Binding a Mixed Aromatic and Charged Surface on a Bacterial TIR Domain

The target is a TIR domain-containing protein from Bacteria, and the site considered here poses a mixed chemical problem. Its centre is greasy, with tryptophan, phenylalanine and isoleucine side chains exposed, but arginines stand among them and a loop at the edge offers an acid. A binder must therefore cover nonpolar surface while giving the positive charges suitable partners. The binder is a 66-residue miniprotein of three helices. Structures and outcomes alike are computed, by a model that scores predicted interfaces; nothing here has been measured.

Target sequence: MIPQEAFLSHSSKNREFVSHLANELRRHGVPVWYSETNILGAQQWHDEIGKALRRCDWFIIVLSPDAVDSMWVKRELIFTLQDQRFEDKILPILYQPCEYTKLSWVLPSFQIINFNDNFEEGCRDLLRVFGLGYIYI

Starting binder sequence: SEEEKFKKELEKIVKAYKDGEIDDDEFNEKLEKLFKKADDYIEEEELDDDYLVYQLMELAFDLLAQ

Structure prediction before any mutation:
Amino acid sequence: MIPQEAFLSHSSKNREFVSHLANELRRHGVPVWYSETNILGAQQWHDEIGKALRRCDWFIIVLSPDAVDSMWVKRELIFTLQDQRFEDKILPILYQPCEYTKLSWVLPSFQIINFNDNFEEGCRDLLRVFGLGYIYI
Amino acid sequence: SEEEKFKKELEKIVKAYKDGEIDDDEFNEKLEKLFKKADDYIEEEELDDDYLVYQLMELAFDLLAQ
């Protein structure tokens, strides 16, 4: 089932990977949102994070050492874990080996999609969750 | 309750921001401190989930949307 829009939770230090992933998802018809800036403050809570978390129906969390150290990533994960709108719609993806249980003890119970070894295989596996086939070019 | 104290503090921070008493940087600093206190409270009381954090985030989104 194709998302209305998927929230890509990530560390700002991993934005190059996230930009690449977002392009792949969009060319397969999956709308995505992620922060393109390091904005802090009330405007960020109102105009970016809050609106995006209320609009999106899927949550993709990019697991990396930088994400584990991000208070924003942890808070976004906590929000979606408790919000029934995201029930069964949280997708952890492994970009880089990390201690992701520091974000939440429940993450090992999820099917974690591996992007660490092969980006195309990660994309294929992720798109399969949405019922989509990977389009090779 | 302790939970209500966190919620009332959040309401004060958002009200101060909306009234123009604090700017975006001050708002962010106060909000980060509040969430850190909530994290510390959860750890000190050995609570088994982060429901307080969720409640505070939801309240913040609601208040800022008004």

In the starting model, the binder's second and third helices do most of the work. Binder residues F35, M57 and F61 lie against the target's W45, and Y54 covers the target's F79, Q82 and D83. Binder residues E32 and D62 form salt bridges with the target's R75 and R54. Each step below changes the working design, meaning the best binder so far, and is judged against it.

The first step is the substitution Y54T, on the third helix. The Y54T form of the binder is predicted to grip the target much less tightly, so the working design stands. Y54 lies against the target's F79, Q82 and D83. The model gives no reliable placement for T54, so its contacts cannot be read, but a likely reason is the loss of a broad aromatic ring to a small polar side chain.

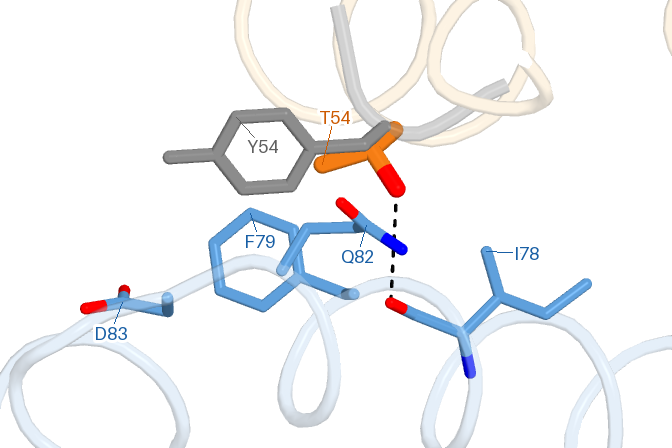
Y54T, with the old side chain in gray, the new one in orange and the target's I78, F79, Q82 and D83 in blue. Dashes in these pictures mark polar contacts in a single prediction; the text follows the consensus of the predictions, so the two can differ.

The next step joins four substitutions, Y17A + K36L + E58Q + F61S. If they go ahead, the working design is predicted to be by far the better binder of the target, and it is kept. Y17 touches the target's A42, K36 only grazes R75, E58 makes a hydrogen bond to R54 through its backbone, and F61 spans W45, G50, L53, R54 and F79. The two lost aromatic rings are plausible causes, but the step cannot separate the four changes, and the variant's own contacts are not reliably modelled.

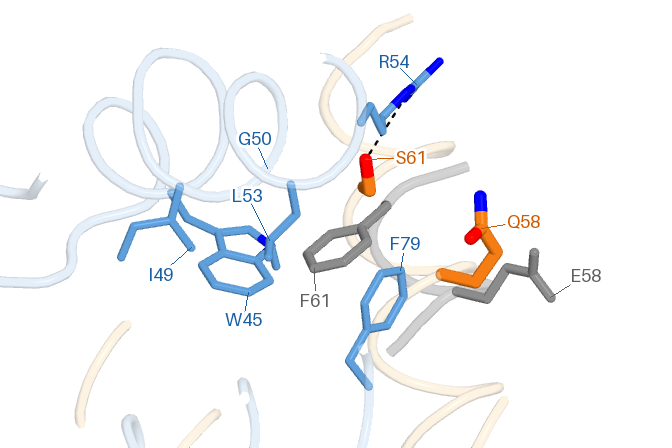
F61S and E58Q, shown with the target's W45, I49, G50, L53, R54 and F79.

M57T shortens a side chain in the middle of the third helix. Predicted binding by the M57T variant trails that of the working design by a wide margin, and the substitution is dropped. M57 rests on the target's W45, R75 and F79. No dependable position emerges for T57, though a smaller, more polar side chain probably covers this nonpolar surface poorly.

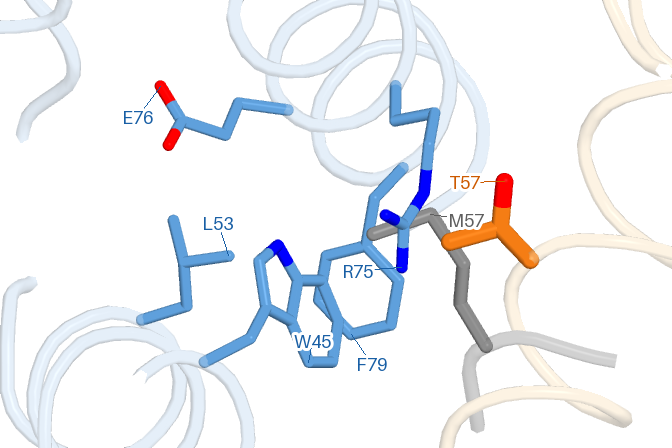
M57T, shown with the target's W45, L53, R75, E76 and F79.

V53L enlarges a nonpolar residue near the start of the third helix. With V53L, the predicted affinity of the binder for the target falls, though less drastically than in the steps before, and V53 is retained. V53 sits against the target's I78, while the placement of L53 is uncertain. Both side chains are nonpolar, so the difference may lie in size or shape.

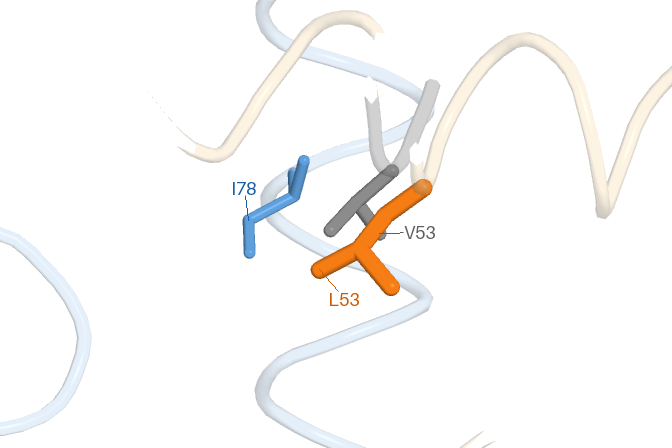
V53L, shown with the target's I78.

D39E lengthens an acid on the second helix without changing its charge. The D39E form of the binder is predicted to grip the target more tightly, and it becomes the working design. D39 has no steady contact with the target, whereas E39 forms a salt bridge with the target's R75, probably because the longer side chain can reach it. Elsewhere, binder residue F61 gains the target's I49 and L64 gains W45, while the backbone hydrogen bond from E58 to R54 disappears.

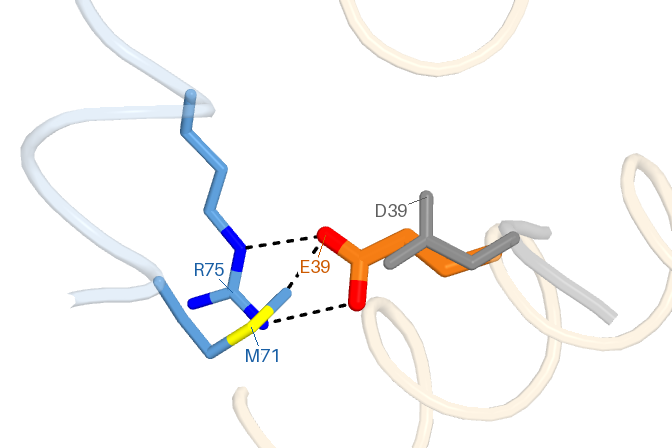
D39E, shown with the target's M71 and R75.

Y54Q returns to the tyrosine on the third helix. If Y54Q goes ahead, the working design is predicted to be much the better binder of the target, so Y54 stays. The contacts at stake are again the target's F79, Q82 and D83, and Q54 has no trustworthy placement. Glutamine is larger than threonine but still lacks an aromatic ring, which fits the idea that the ring matters here.

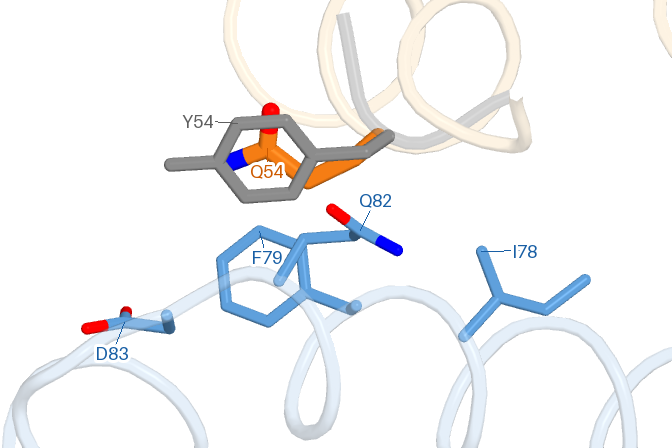
Y54Q, shown with the target's I78, F79, Q82 and D83.

M57V keeps position 57 nonpolar but makes it shorter. Predicted binding by the M57V variant trails that of the working design by a large margin, and M57 is kept. The methionine covers the target's W45, R75 and F79; the pose of V57 is unclear. Since valine is nonpolar, polarity alone cannot account for the losses at this position, and the length of methionine probably counts too.

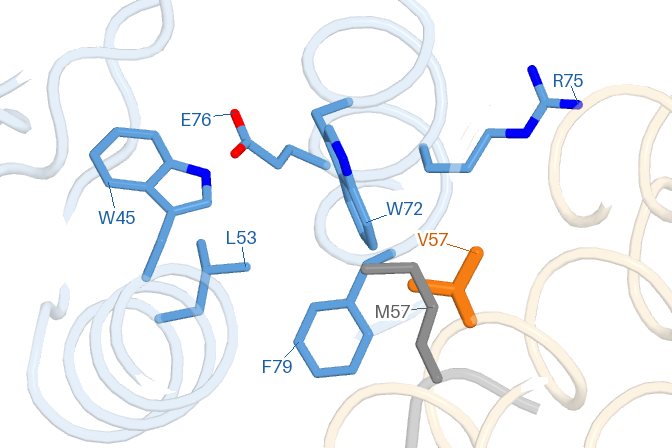
M57V, shown with the target's W45, L53, W72, R75, E76 and F79.

D50F puts an aromatic ring in place of an acid in the loop before the third helix. With D50F, the predicted affinity of the binder for the target stays about where it was, and the substitution is not carried forward. D50 and F50 both lie against the target's I78, and the backbone of E58 regains its hydrogen bond to R54. The ring brings no new target partner at its own position, which may be why little changes.

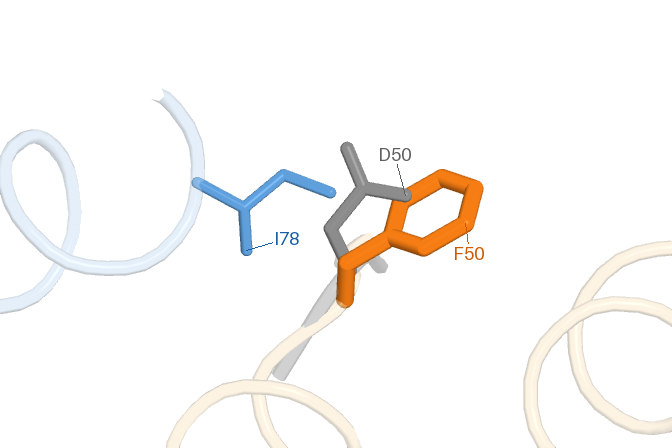
D50F, shown with the target's I78.

E58V replaces an acid on the third helix with a small nonpolar side chain. The E58V form of the binder is predicted to grip the target more tightly, and it becomes the working design. E58 only brushes the target's R54 and F79, and V58 only brushes F79. Meanwhile binder residue F27 loses the target's G41 and F61 loses I49. These contacts do not explain the gain, though an uncharged side chain may suit the surroundings of F79 better.

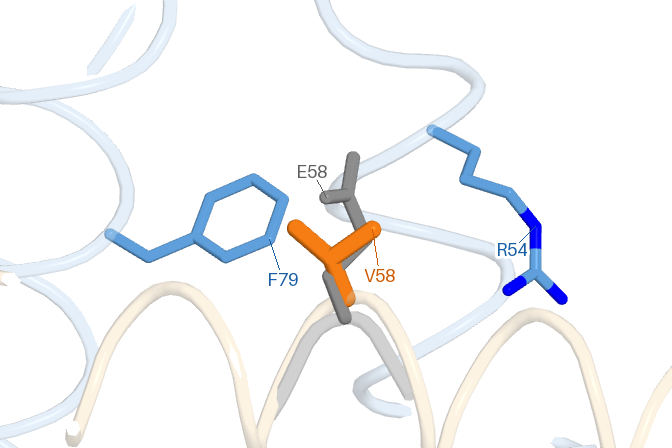
E58V, shown with the target's R54 and F79.

Four substitutions come together in E21K + K36E + D50G + Y51R. If they go ahead, the working design is predicted to be outperformed as a binder of the target, so all four are carried forward. Position 21 has no steady target contact before or after. Position 36 grazes R75 throughout, position 51 grazes Q82 throughout, and G50 touches I78 and Q82 only lightly. Binder residue V58 now lies firmly against F79. Swapping a positive for a negative charge near R75 may help, but no single change can be credited.

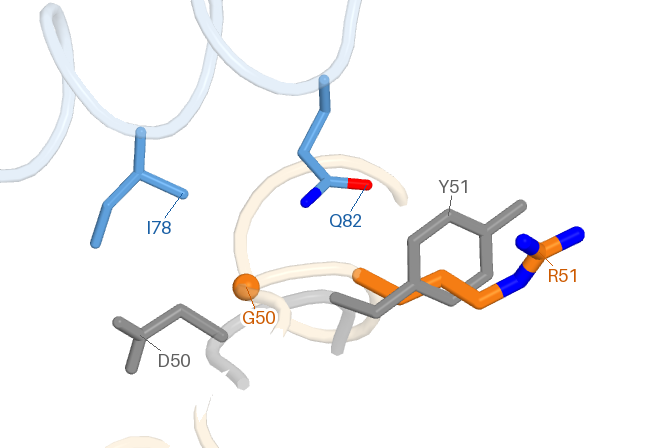
D50G and Y51R, shown with the target's I78 and Q82.

E32I removes an acid from the second helix. Predicted binding by the E32I variant trails that of the working design by a wide margin, and E32 remains. The glutamate forms a salt bridge with the target's R75, which I32 merely grazes. The likely reason is that a nonpolar side chain cannot pair with the arginine's charge.

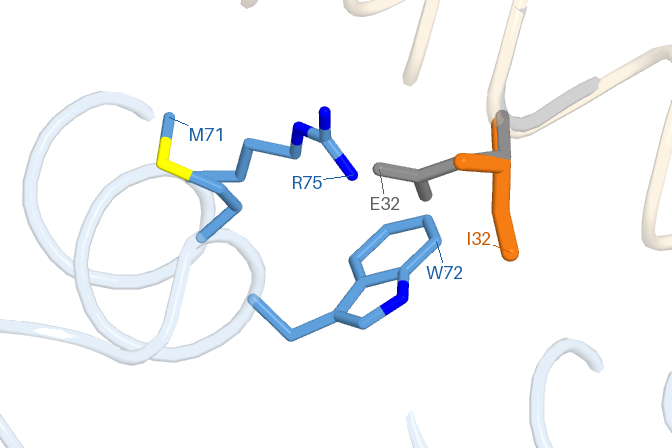
E32I, shown with the target's M71, W72 and R75.

D24N neutralises an acid near the start of the second helix. With D24N, the predicted affinity of the binder for the target stays about where it was, and D24 is kept. D24 lightly touches the target's A42, and N24 lightly touches G41 and A42. The two side chains are similar in size and neither is deeply engaged, so a small effect is unsurprising.

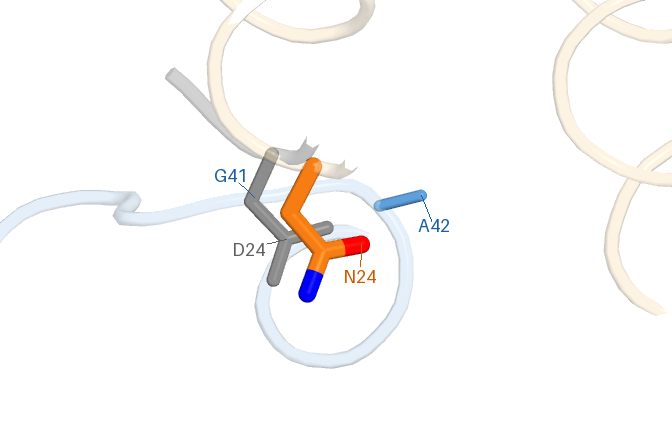
D24N, shown with the target's G41 and A42.

G50I places a branched nonpolar side chain in the loop before the third helix. The G50I form of the binder is predicted to grip the target much less tightly, and G50 is retained. I50 actually makes fuller contact with the target's I78 and Q82 than glycine does. The cost appears elsewhere: binder residue F35 loses W45, Y54 loses its hydrogen bond to D83, and V58 loses F79. The added bulk may disturb these neighbours.

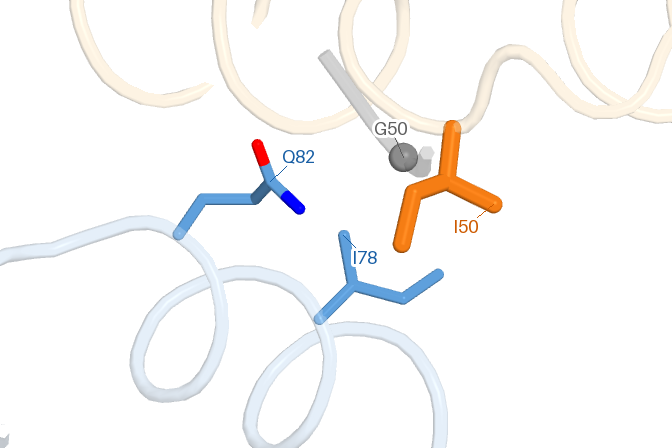
G50I, shown with the target's I78 and Q82.

D25E lengthens an acid on the second helix. If D25E goes ahead, the working design is predicted to be matched as a binder of the target, and D25 is kept. Neither acid has a steady target contact. Binder residues L31, F35 and A60 all lose their contacts with the target's W45 in the model, and why this costs so little is not clear from the contacts.

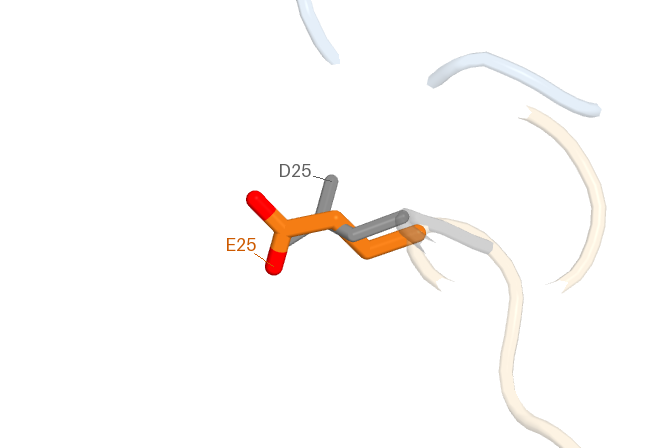
D25E, with no target residue close enough to be drawn.

M57D puts an acid at the methionine position on the third helix. Predicted binding by the M57D variant trails that of the working design by a wide margin, and M57 stays. In the current model the methionine touches the target's R75 and F79; D57 has no reliable pose. A negative charge near R75 might seem attractive, but it probably cannot replace the nonpolar cover that methionine gives F79.

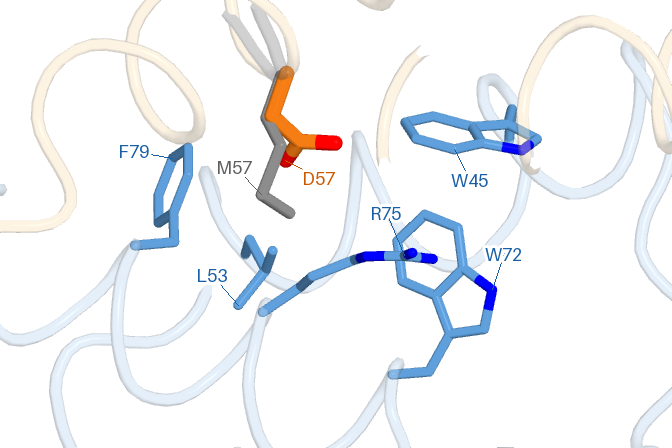
M57D, laid onto the earlier design's pose, with the target's W45, L53, W72, R75 and F79.

E39L exchanges the glutamate at position 39 for a nonpolar side chain. With E39L, the predicted affinity of the binder for the target falls sharply, and E39 remains. The salt bridge with the target's R75 is lost, and L39 rests on M71 and K74 instead. Binder residues V58 and A60 also lose F79 and W45. The lost charge pairing is a likely cause, since new nonpolar contact does not make up for it.

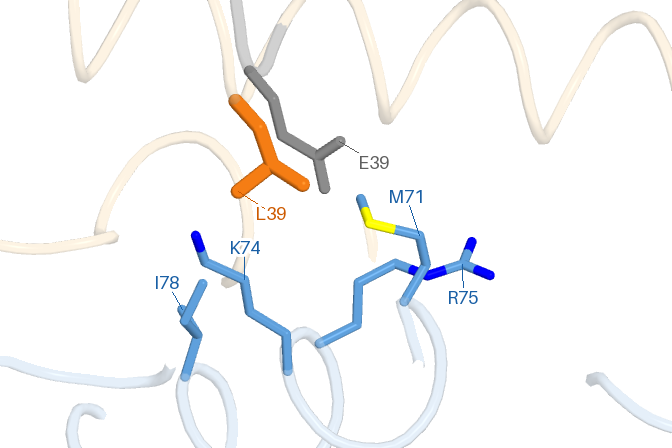
E39L, shown with the target's M71, K74, R75 and I78.

A60G trims a side chain on the third helix down to a hydrogen. The A60G form of the binder is predicted to grip the target more tightly, and it becomes the working design. A60 lies against the target's W45, which G60 only grazes. In exchange, binder residues L31 and F35 gain W72 and F61 gains H46, though F61 gives up F79. The smaller residue may leave its neighbours room to settle.

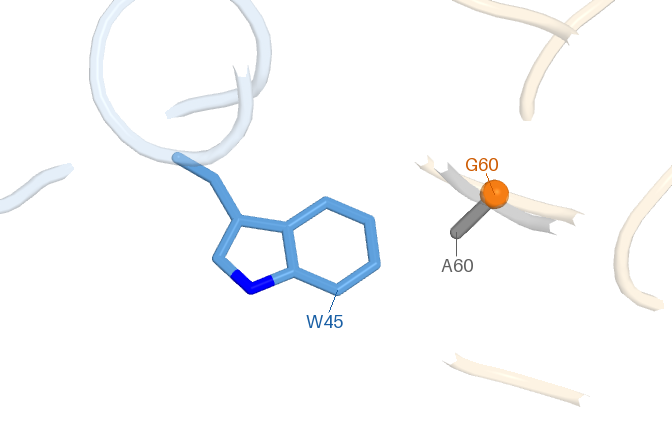
A60G, shown with the target's W45.

D24H places a larger, ring-bearing side chain near the start of the second helix. If D24H goes ahead, the working design is predicted to be the better binder of the target, so D24 stays. D24 lies against the target's G41, and H24 moves to Q44. F61 regains F79, but Y17 loses A42, F27 loses W45 and F35 loses W72. The bulkier side chain may unsettle this end of the interface.

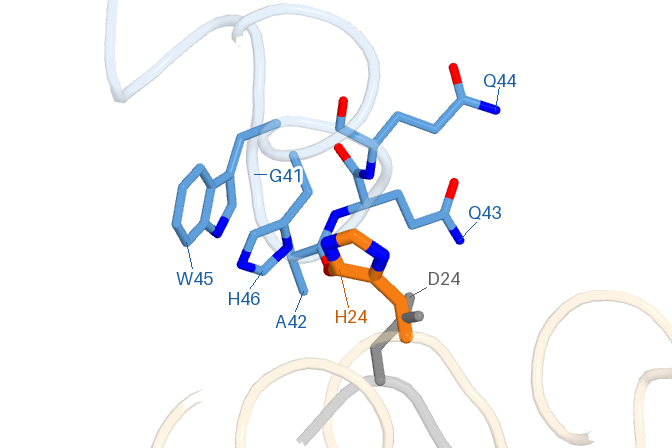
D24H, shown with the target's G41, A42, Q43, Q44, W45 and H46.

The best design overall is therefore the one reached with A60G. It carries D39E, E58V, E21K, K36E, D50G, Y51R and A60G, and it is predicted to bind far better than the starting binder.

Final binder sequence: SEEEKFKKELEKIVKAYKDGKIDDDEFNEKLEKLFEKAEDYIEEEELDDGRLVYQLMVLGFDLLAQ

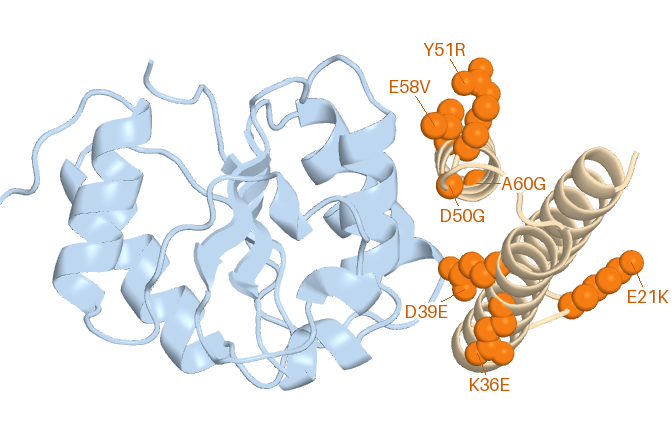
The whole final complex, with the target in pale blue, the binder in pale orange and the side chains that differ from the start as orange spheres.

Taken together, the predictions favor a binder that matches both sides of this surface. Over the target's F79, Q82 and D83, they favor an aromatic side chain at position 54, where threonine and glutamine both fail badly. At position 57, beside R75 and F79, they favor methionine over anything shorter or charged. Valine suits position 53, against I78, better than leucine does. The target's R75 calls for acids: glutamate at 32 and at 39, where aspartate falls short and leucine does far worse.

Small residues also have their place. Glycine at 60 is favored over alanine, and valine at 58 over glutamate. In the loop, isoleucine at 50 is to be avoided; phenylalanine there was neutral in an earlier background, and glycine arrived only as part of a successful group. Near G41 and A42, position 24 accepts aspartate or asparagine but not histidine. Doubt remains over Y17 and F61, changed only together with other residues, yet their aromatic contacts make them sensible to keep. The broader lesson is that added contact at one position is a poor bargain when it costs a salt bridge to R75 or disturbs the cover over W45 and F79.